Engineer: An alanine sits near the start of a target helix, between a threonine and a valine, with a methyl group as its whole side chain. The target is a Bacteroidales ferric uptake regulator of the Fur family.

Its sequence is: MHLDISDEQVLDNAGIRVTAVRLLIWRKVRHDFSDAFSLADLETALPTVDRSTIFRTLTLLTDAHLLHGIDDGSGSQKYCVCHLDDTRHCHGHVHLTCRKCHRTYCLNNVRIPAVPLPAGFQIEEAEYIIKGICPQCSERDS

The starting minibinder is: MSKALRLLLLAEREGFSERLIELLIEYIAAKEEELGGDEDVDVDDIDLAELRRFFRRRGYRNARRNIRRLKEAFRRVRAQ

Co-folded model of the target and the binder:
């Protein structure tokens, strides 16, 4: 099922020159991953694409604010797809790591609370990770 | 947009199977990597015999009929 905007058009709107490998990776992350994913997850899903090409493309997509990186404590760099209504900058969002299934969800409608900092510190990026139980795992506890 | 990407979008619009579209994307992406990853693949450089062998190695069984459809799509993209 397609989203509201075609995969190619999203790349073009973000100023990314559309190539077949970029389209392949973008289609995969946009449609086949519902949660945070790693470089290793993509290597498994796209075995014909070199790891370096995947890494460079993930970097490109992150720089264009189509993905954002997260550190969920697993030791691996993770990424989430930004919603298209987060225009030029993917704002910091709350993430939840489920203690039962261990997936990390990007809660795109939940903003990181404002945190006042001591004088001289500047916020460039904030991550807010909740440890909890996702709806699917909560339903299975019945 | 490169002519190779126009071919992909034309094939998608013309109702080619999702499997064939994925394989075509993979093939063109591999050719892009031969060019350093930032260069457009010239549709005139796509060898249809090589493409058919690529599909067959991935288990795509209807390659002959679909290669003819792709060849016609190639001609339409070239004419633009």
């Amino acid at each position: 099922m397609h989203l509201d905007i075609s995969d190619e058009q999203v790349l073009d709107n973000a100023g990314i020159r559309v190539t077949a490998v970029r389209l392949l990776i973008w289609r995969k992350v946009r449609h086949d991953f519902s949660d945070a994913f790693s470089l290793a997850d993509l290597e498994t899903a796209l075995p014909t694409v070199d790891r370096s090409t995947i890494f460079r493309t993930l970097t490109l997509l992150t720089d264009a604010h189509l993905l954002h990186g997260i550190d969920d404590g697993s030791g691996s760099q993770k990424y989430c797809v930004c919603h298209l209504d987060d225009t030029r900058h993917c704002h910091g969002h709350v993430h939840l790591t489920c203690r039962k299934c261990h997936r990390t969800y990007c809660l795109n409608n939940v903003r990181i609370p404002a945190v006042p900092l001591p004088a001289g510190f500047q916020i460039e990026e904030a991550e807010y990770i909740i440890k909890g139980i996702c709806p699917q795992c909560s339903e299975r506890d019945s | 947009m490169s002519k190779a990407l126009r071919l992909l979008l034309l094939a998608e619009r013309e109702g080619f199977s999702e499997r064939l579209i994925e394989l075509l994307i993979e093939y063109i992406a591999a050719k892009e990597e031969e060019l350093g990853g930032d260069e457009d693949v010239d549709v005139d450089d796509i060898d249809l015999a090589e493409l058919r062998r690529f599909f067959r190695r991935r288990g795509y069984r209807n390659a002959r009929r679909n290669i003819r459809r792709l060849k016609e799509a190639f001609r339409r993209v070239r004419a633009q």

How do they meet?

Analyst: That alanine is target A20. The binder's second helix lies across it and target V21 and L24, with the first helix alongside and a loop reaching target R17. Every structure and outcome here is a computed prediction, unconfirmed by experiment.

Engineer: The first trial is E32Y, in the binder's second helix. E32 rests against target T19 and A20 and hydrogen-bonds to the backbone of A20 and V21. Is the variant worth pursuing for binding?

Analyst: No, it is predicted to bind worse, with no reliable pose. A carboxylate suits the exposed backbone NH groups at the start of a helix, and tyrosine probably cannot take over that role. E32 stays.

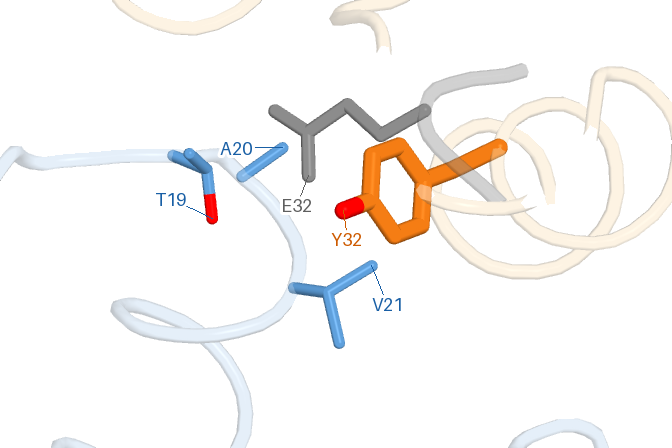
E32Y beside target T19, A20 and V21, with the old side chain gray, the new one orange and target residues blue. Throughout, dashed lines are the polar contacts of just the one model drawn; a bond that most other predictions lack is treated as absent in the text.

Engineer: Next door is E33Q. Binder E33 touches and hydrogen-bonds to target T53, close to the negative D50. Does the replacement hurt or help?

Analyst: It helps predicted binding and gives the best design so far. Q33 hydrogen-bonds to the backbone of target T48 and D50 and lies against V49, although binder E18 loses its salt bridge to target R27. The neutral amide likely relieves repulsion while adding a hydrogen-bond donor.

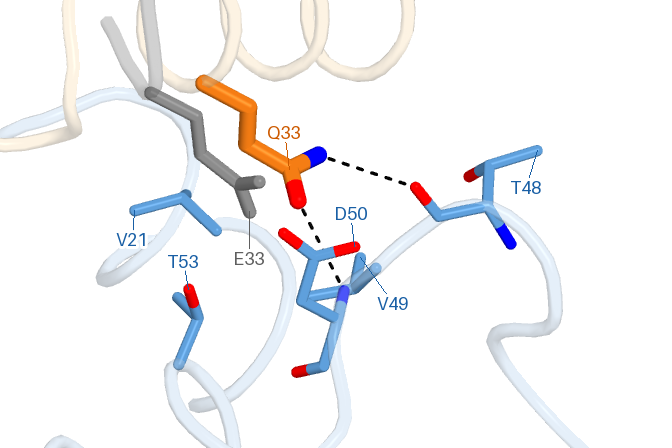
E33Q with target T48, V49, D50 and T53.

Engineer: Now L5F, E26D and Q33I together. L5, in the first helix, contacts target T19, A20 and L23, E26 touches target L24, and Q33 holds those backbone bonds. Will this bind worse?

Analyst: Yes, far worse in the prediction, and no pose is dependable. Isoleucine cannot make glutamine's side-chain hydrogen bonds, but any of the replacements could be responsible.

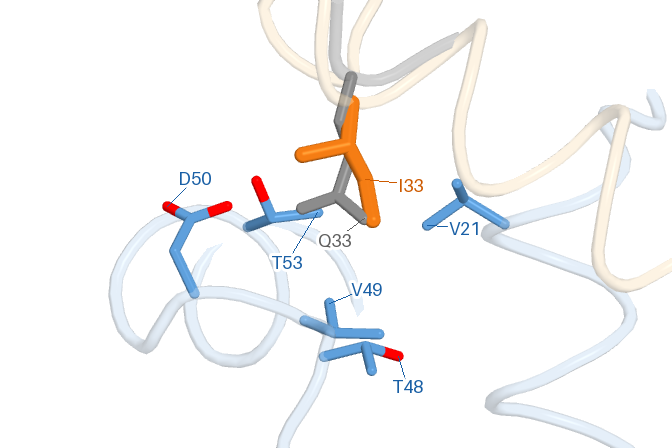
Q33I with target T48, V49, D50 and T53.

Engineer: Take L5N, I25Q and A29L. L5 lies on target T19, A20 and L23, I25 on A20, L24 and R27, and A29 on A20 and V21. Is that worth pursuing?

Analyst: No, modelled binding is worse, and the binder shifts. N5 hydrogen-bonds to target E8, Q25 makes no lasting contact, and L29 reaches target L24 as well as A20 and V21. Binder L9, E26 and I28 lose contacts, while others form at target T19, T53 and R56. Polar amides may cover this greasy patch poorly, though the larger L29 could also move the helix.

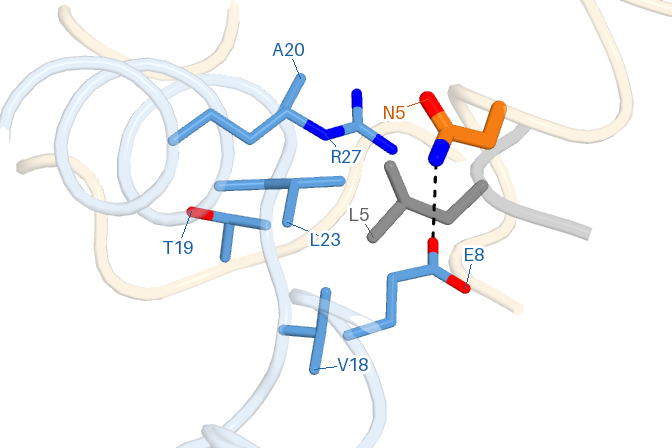
L5N with target E8, T19, A20 and L23.

Engineer: What about L8E, I25M and E32K? Binder L8 has no stable contact, I25 covers target A20, L24 and R27, and E32 bonds to the backbone of A20 and V21. Do they hurt or help?

Analyst: They hurt predicted binding badly, leaving no trustworthy pose. Lysine cannot accept those backbone hydrogen bonds, a plausible cause that this combination does not isolate.

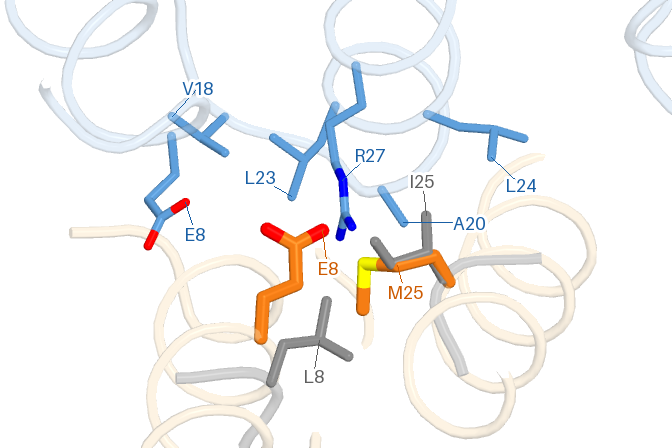
I25M and L8E laid onto the earlier design's pose, with target E8, A20, L23, L24 and R27.

Engineer: Then L9F, A29N and Q33A. L9 touches target E8, A29 sits on A20 and V21, and Q33 bonds to the T48 and D50 backbone. Is binding going to be worse?

Analyst: Yes, it is expected to be far worse, with no convincing placement. Alanine removes the amide at 33, and asparagine puts a polar group against nonpolar side chains. Their effects cannot be separated from that of L9F.

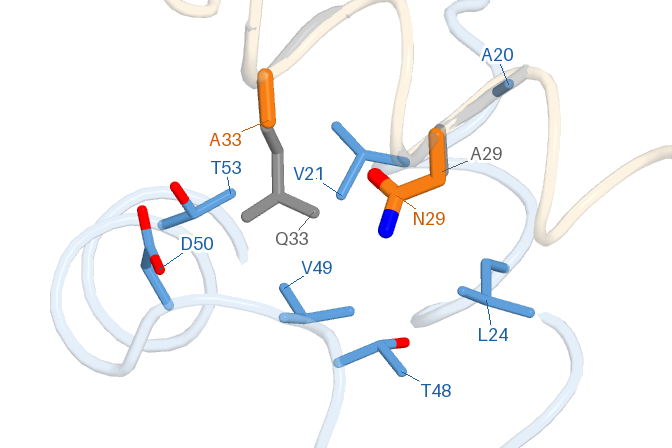
A29N and Q33A laid onto the earlier design's pose, with target A20, V21, T48, V49 and D50.

Engineer: D40P changes a binder loop residue with no persistent target contact in the best design so far. Is it worth pursuing?

Analyst: Not for binding, which is predicted to be about the same. P40 settles against target R17 and T19 and the pose shifts, with new contacts at target L3, I5 and V21 but losses at A20, L24 and R27. These may cancel out. D40 stays.

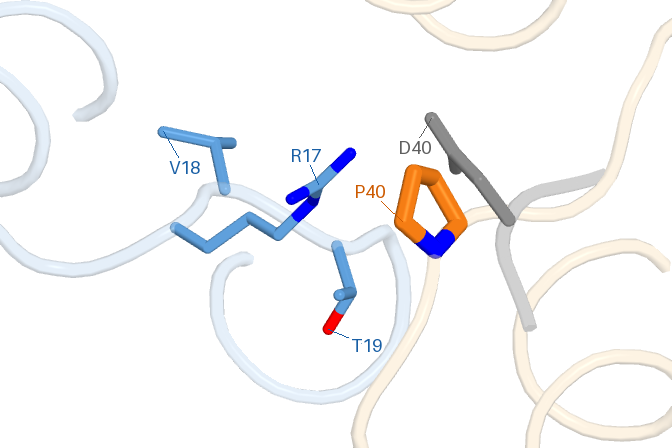
D40P with target R17, V18 and T19.

Engineer: M1F is at the binder's tip, where methionine only grazes target E8. Does it hurt or help?

Analyst: Neither, by the prediction, so M1 stays. F1 meets target V18 and binder E18 regains its salt bridge to R27, but binder L5 leaves target T19 and A20. The ring seems to trade one contact for another.

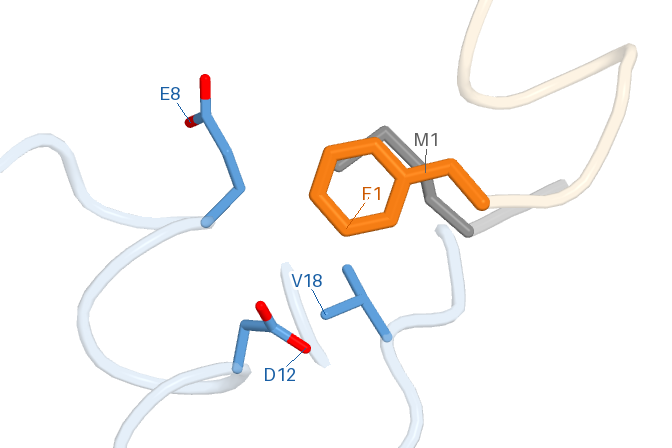
M1F with target E8, D12 and V18.

Engineer: Combine M1F, A29L and E32Y. M1 skims target E8, while A29 and E32 both sit against A20 and V21. Will this bind worse?

Analyst: Yes, computed binding is far worse, without a credible pose. Alone, M1F is neutral and E32Y harmful, so losing glutamate probably contributes. Leucine may add crowding.

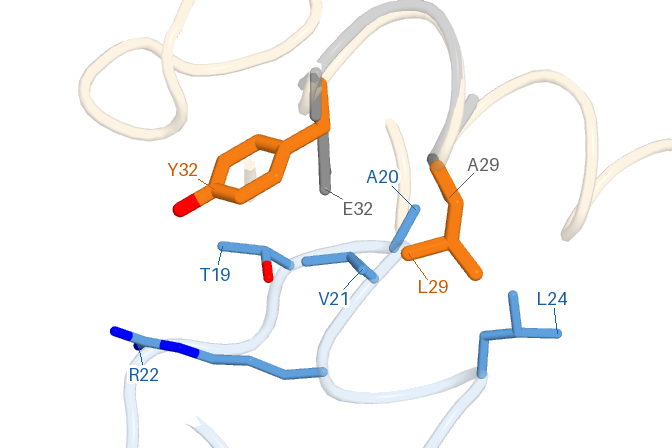
A29L and E32Y laid onto the earlier design's pose, with target T19, A20, V21 and L24.

Engineer: Consider M1Q, I25A and A29E. M1 brushes target E8, I25 lies over A20, L24 and R27, and A29 meets A20 and V21. Is this one worth pursuing?

Analyst: No, it is predicted to bind far worse, and its placement is uncertain. Shrinking 25 could leave a gap, and glutamate at 29 could bury a charge, but neither is tested alone.

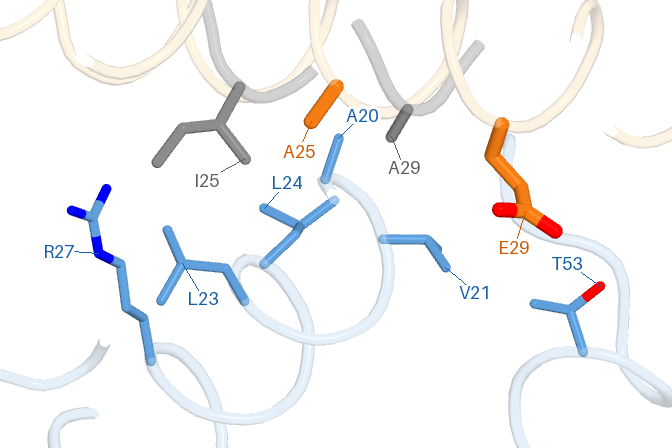
I25A and A29E with target A20, V21, L23, L24 and R27.

Engineer: L9K replaces the first-helix leucine that rests on target E8. Does it hurt or help?

Analyst: Neither, as modelled, and L9 stays. K9 forms a salt bridge with target E8, and binder E22 forms one with target R27. Exposed charge pairs often gain little because water competes for them, which may apply here.

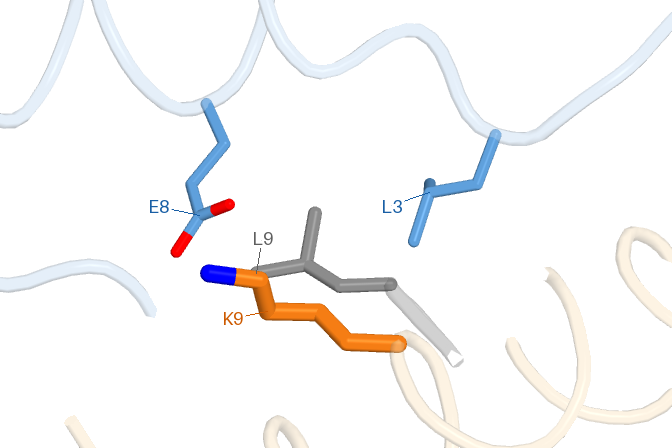
L9K with target L3 and E8.

Engineer: L5V shortens the binder side chain touching target T19, A20 and L23. Is it going to bind worse?

Analyst: No, predicted binding is better, making this the best design so far. V5 lies against target V18 and T19, while binder E26 leaves target L24. A compact nonpolar group may let the helices seat more comfortably, though the contacts alone do not explain the gain.

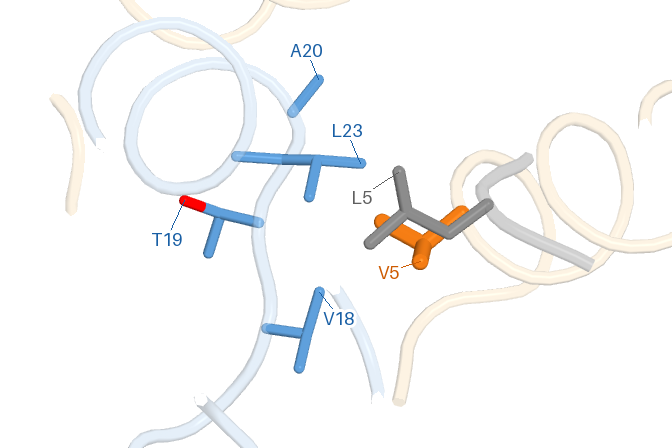
L5V with target V18, T19, A20 and L23.

Engineer: Next come L8M, A29T and E32D. Binder L8 now touches target A20, A29 sits on A20 and V21, and E32 bonds to their backbone. Are these worth pursuing?

Analyst: No, expected binding is far worse, with no reliable arrangement. Aspartate keeps the charge but may fall short of the backbone, and branched threonine may fit poorly at 29. No single replacement can be blamed.

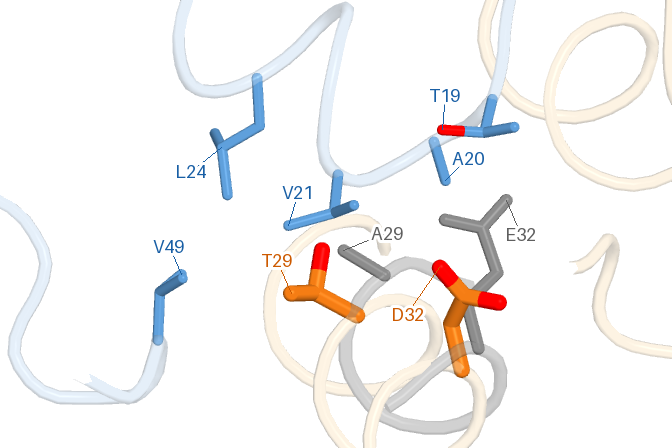
A29T and E32D with target T19, A20, V21 and L24.

Engineer: Now E22Y, I25L and I46L. Binder E22, in the second helix, and I46, in a loop, lack regular target contacts. I25 currently touches target L24 and R27. Do they hurt or help?

Analyst: They help in the prediction, and all enter the best design so far. Y22 lies on target L24, L25 covers target A20, L23 and L24, and binder L46 stays off the interface. Binder E26 gains a hydrogen bond to target T48, V5 moves from target V18 to A20, and M1 takes up V18. Fuller coverage of the nonpolar patch is a likely reason, but the credit belongs to the set.

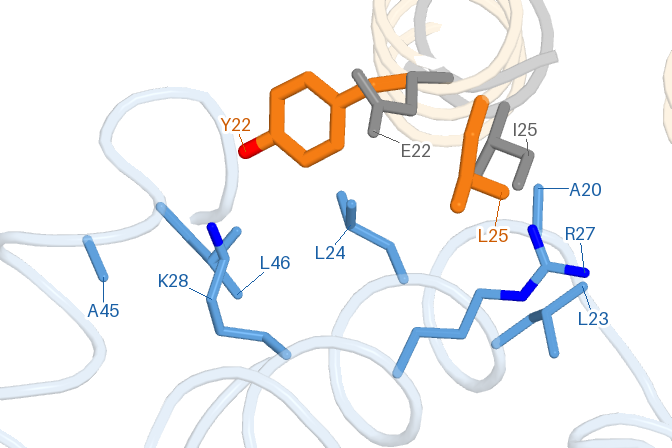
I25L and E22Y with target A20, L23, L24 and R27.

Engineer: A63S changes a binder loop residue that makes no sustained target contact. Will it bind worse?

Analyst: No, about equally in the model. S63 also stays clear, which probably explains the indifference, although binder M1 loses target V18. A63 stays.

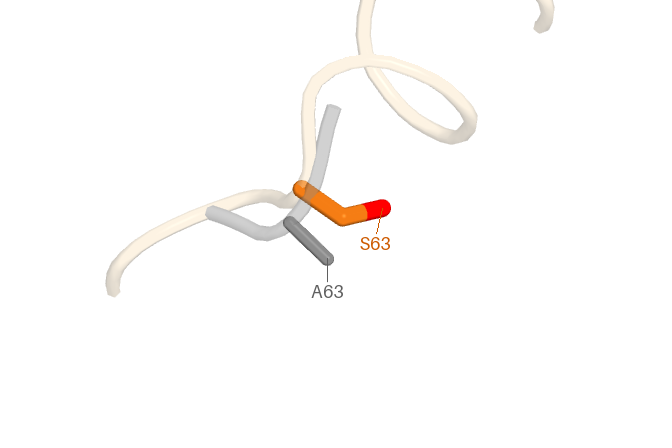
A63S, with no target residue close enough to be drawn.

Engineer: D40P comes up again, and binder D40 now has a salt bridge to target R17. Is it worth pursuing here?

Analyst: Not for binding, as the prediction is essentially unchanged. P40 touches target R17 and T19, binder E39 takes over the R17 bridge, D38 pairs with target R56, and M1 leaves V18. Neighboring acids seem able to compensate. D40 stays.

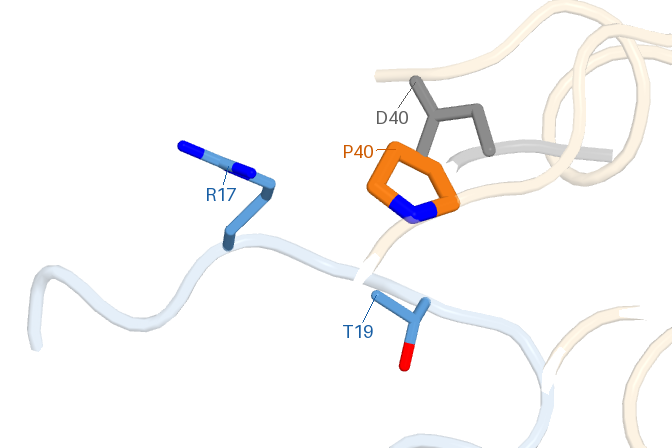
D40P with target R17 and T19.

Engineer: I21V trims a second-helix residue that only just reaches target R27. Does it hurt or help?

Analyst: Neither, by the computed result. Valine is just as marginal at R27, so the missing carbon probably matters little. I21 stays.

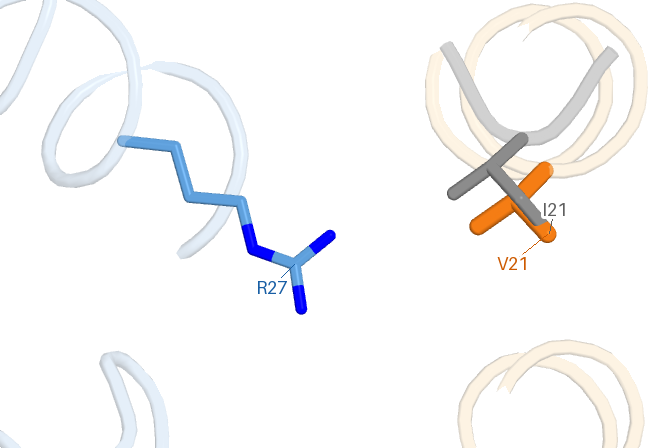
I21V with target R27.

Engineer: Take L25W, E26R and R58Y. L25 covers target A20, L23 and L24, E26 hydrogen-bonds to target T48, and R58, in the third helix, grazes T48. Is this going to bind worse?

Analyst: Yes, far worse as predicted. W25 keeps leucine's partners, R26 touches T48 without the hydrogen bond, and Y58 has no consistent contact. Binder Y22 leaves target L24 and A29 leaves A20, despite gains at target V18 and R56. Tryptophan may prop the helix away, but its effect is not isolated.

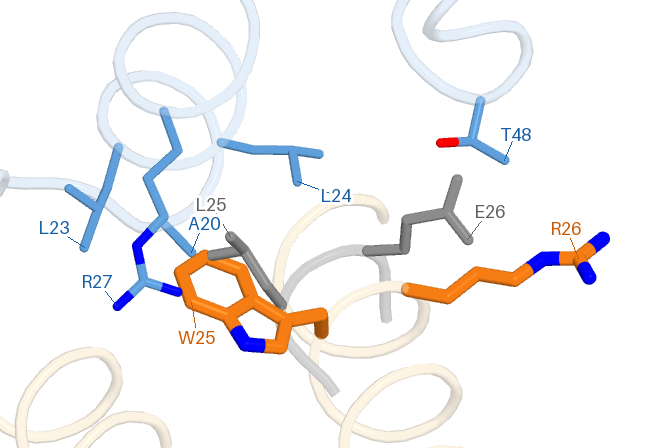
L25W and E26R with target A20, L23, L24 and T48.

Engineer: L9K returns on the best design so far, where L9 still rests on target E8. Is it worth pursuing?

Analyst: No, this time predicted binding is worse, so L9 stays. K9 touches and salt-bridges target E8, but binder E12 loses its bridge to target R27 and M1 leaves V18. V5 slides from target A20 to V18, and G36 gains a backbone bond to target R56. The E8 bridge brings no net gain in either design, and here it seems to come at the expense of neighboring contacts.

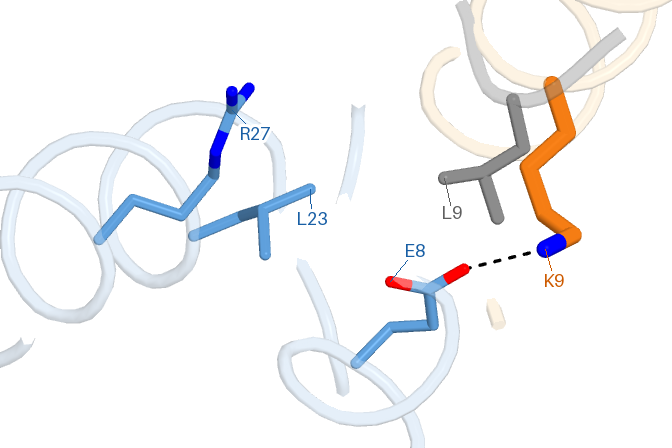
L9K with target E8, L23 and R27.

Engineer: Which design is best overall?

Analyst: The one carrying L5V, E22Y, I25L, E33Q and I46L. It is predicted to bind far better than the start, with a confidently modelled interface.

Its sequence is: MSKAVRLLLLAEREGFSERLIYLLLEYIAAKEQELGGDEDVDVDDLDLAELRRFFRRRGYRNARRNIRRLKEAFRRVRAQ

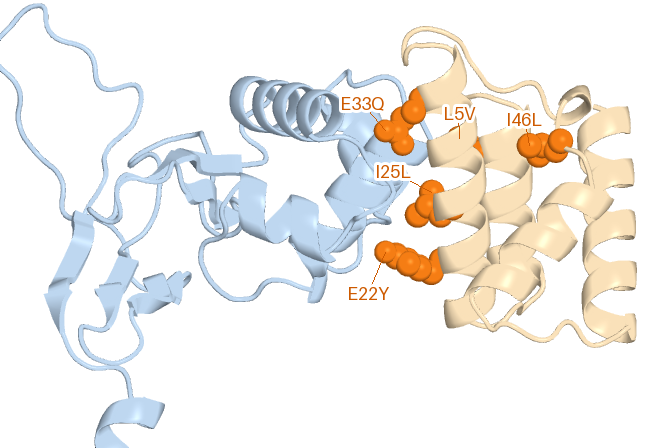
The final complex, with the target pale blue, the binder pale orange and side chains that differ from the start as orange spheres.

Engineer: What does this target want from a binder?

Analyst: The predictions favor close nonpolar coverage of target A20, V21, L23 and L24, supplied by binder V5, L25, I28 and A29, with Y22 at the edge. The support for tyrosine at 22 and leucine at 25 is joint. They also favor glutamate at 32 for the backbone of target A20 and V21, and neutral glutamine at 33 for the backbone of T48 and D50. Around these, binder E12 pairs with target R27, E26 with T48, and D40 with R17, though that last bridge appears replaceable.

They disfavor tyrosine at 32, an acid at 33 beside target D50, and, in the final design, lysine at 9. Anything larger than alanine at 29, or a polar, tiny or very bulky residue at 25, also looks risky, although that evidence comes only from combined replacements.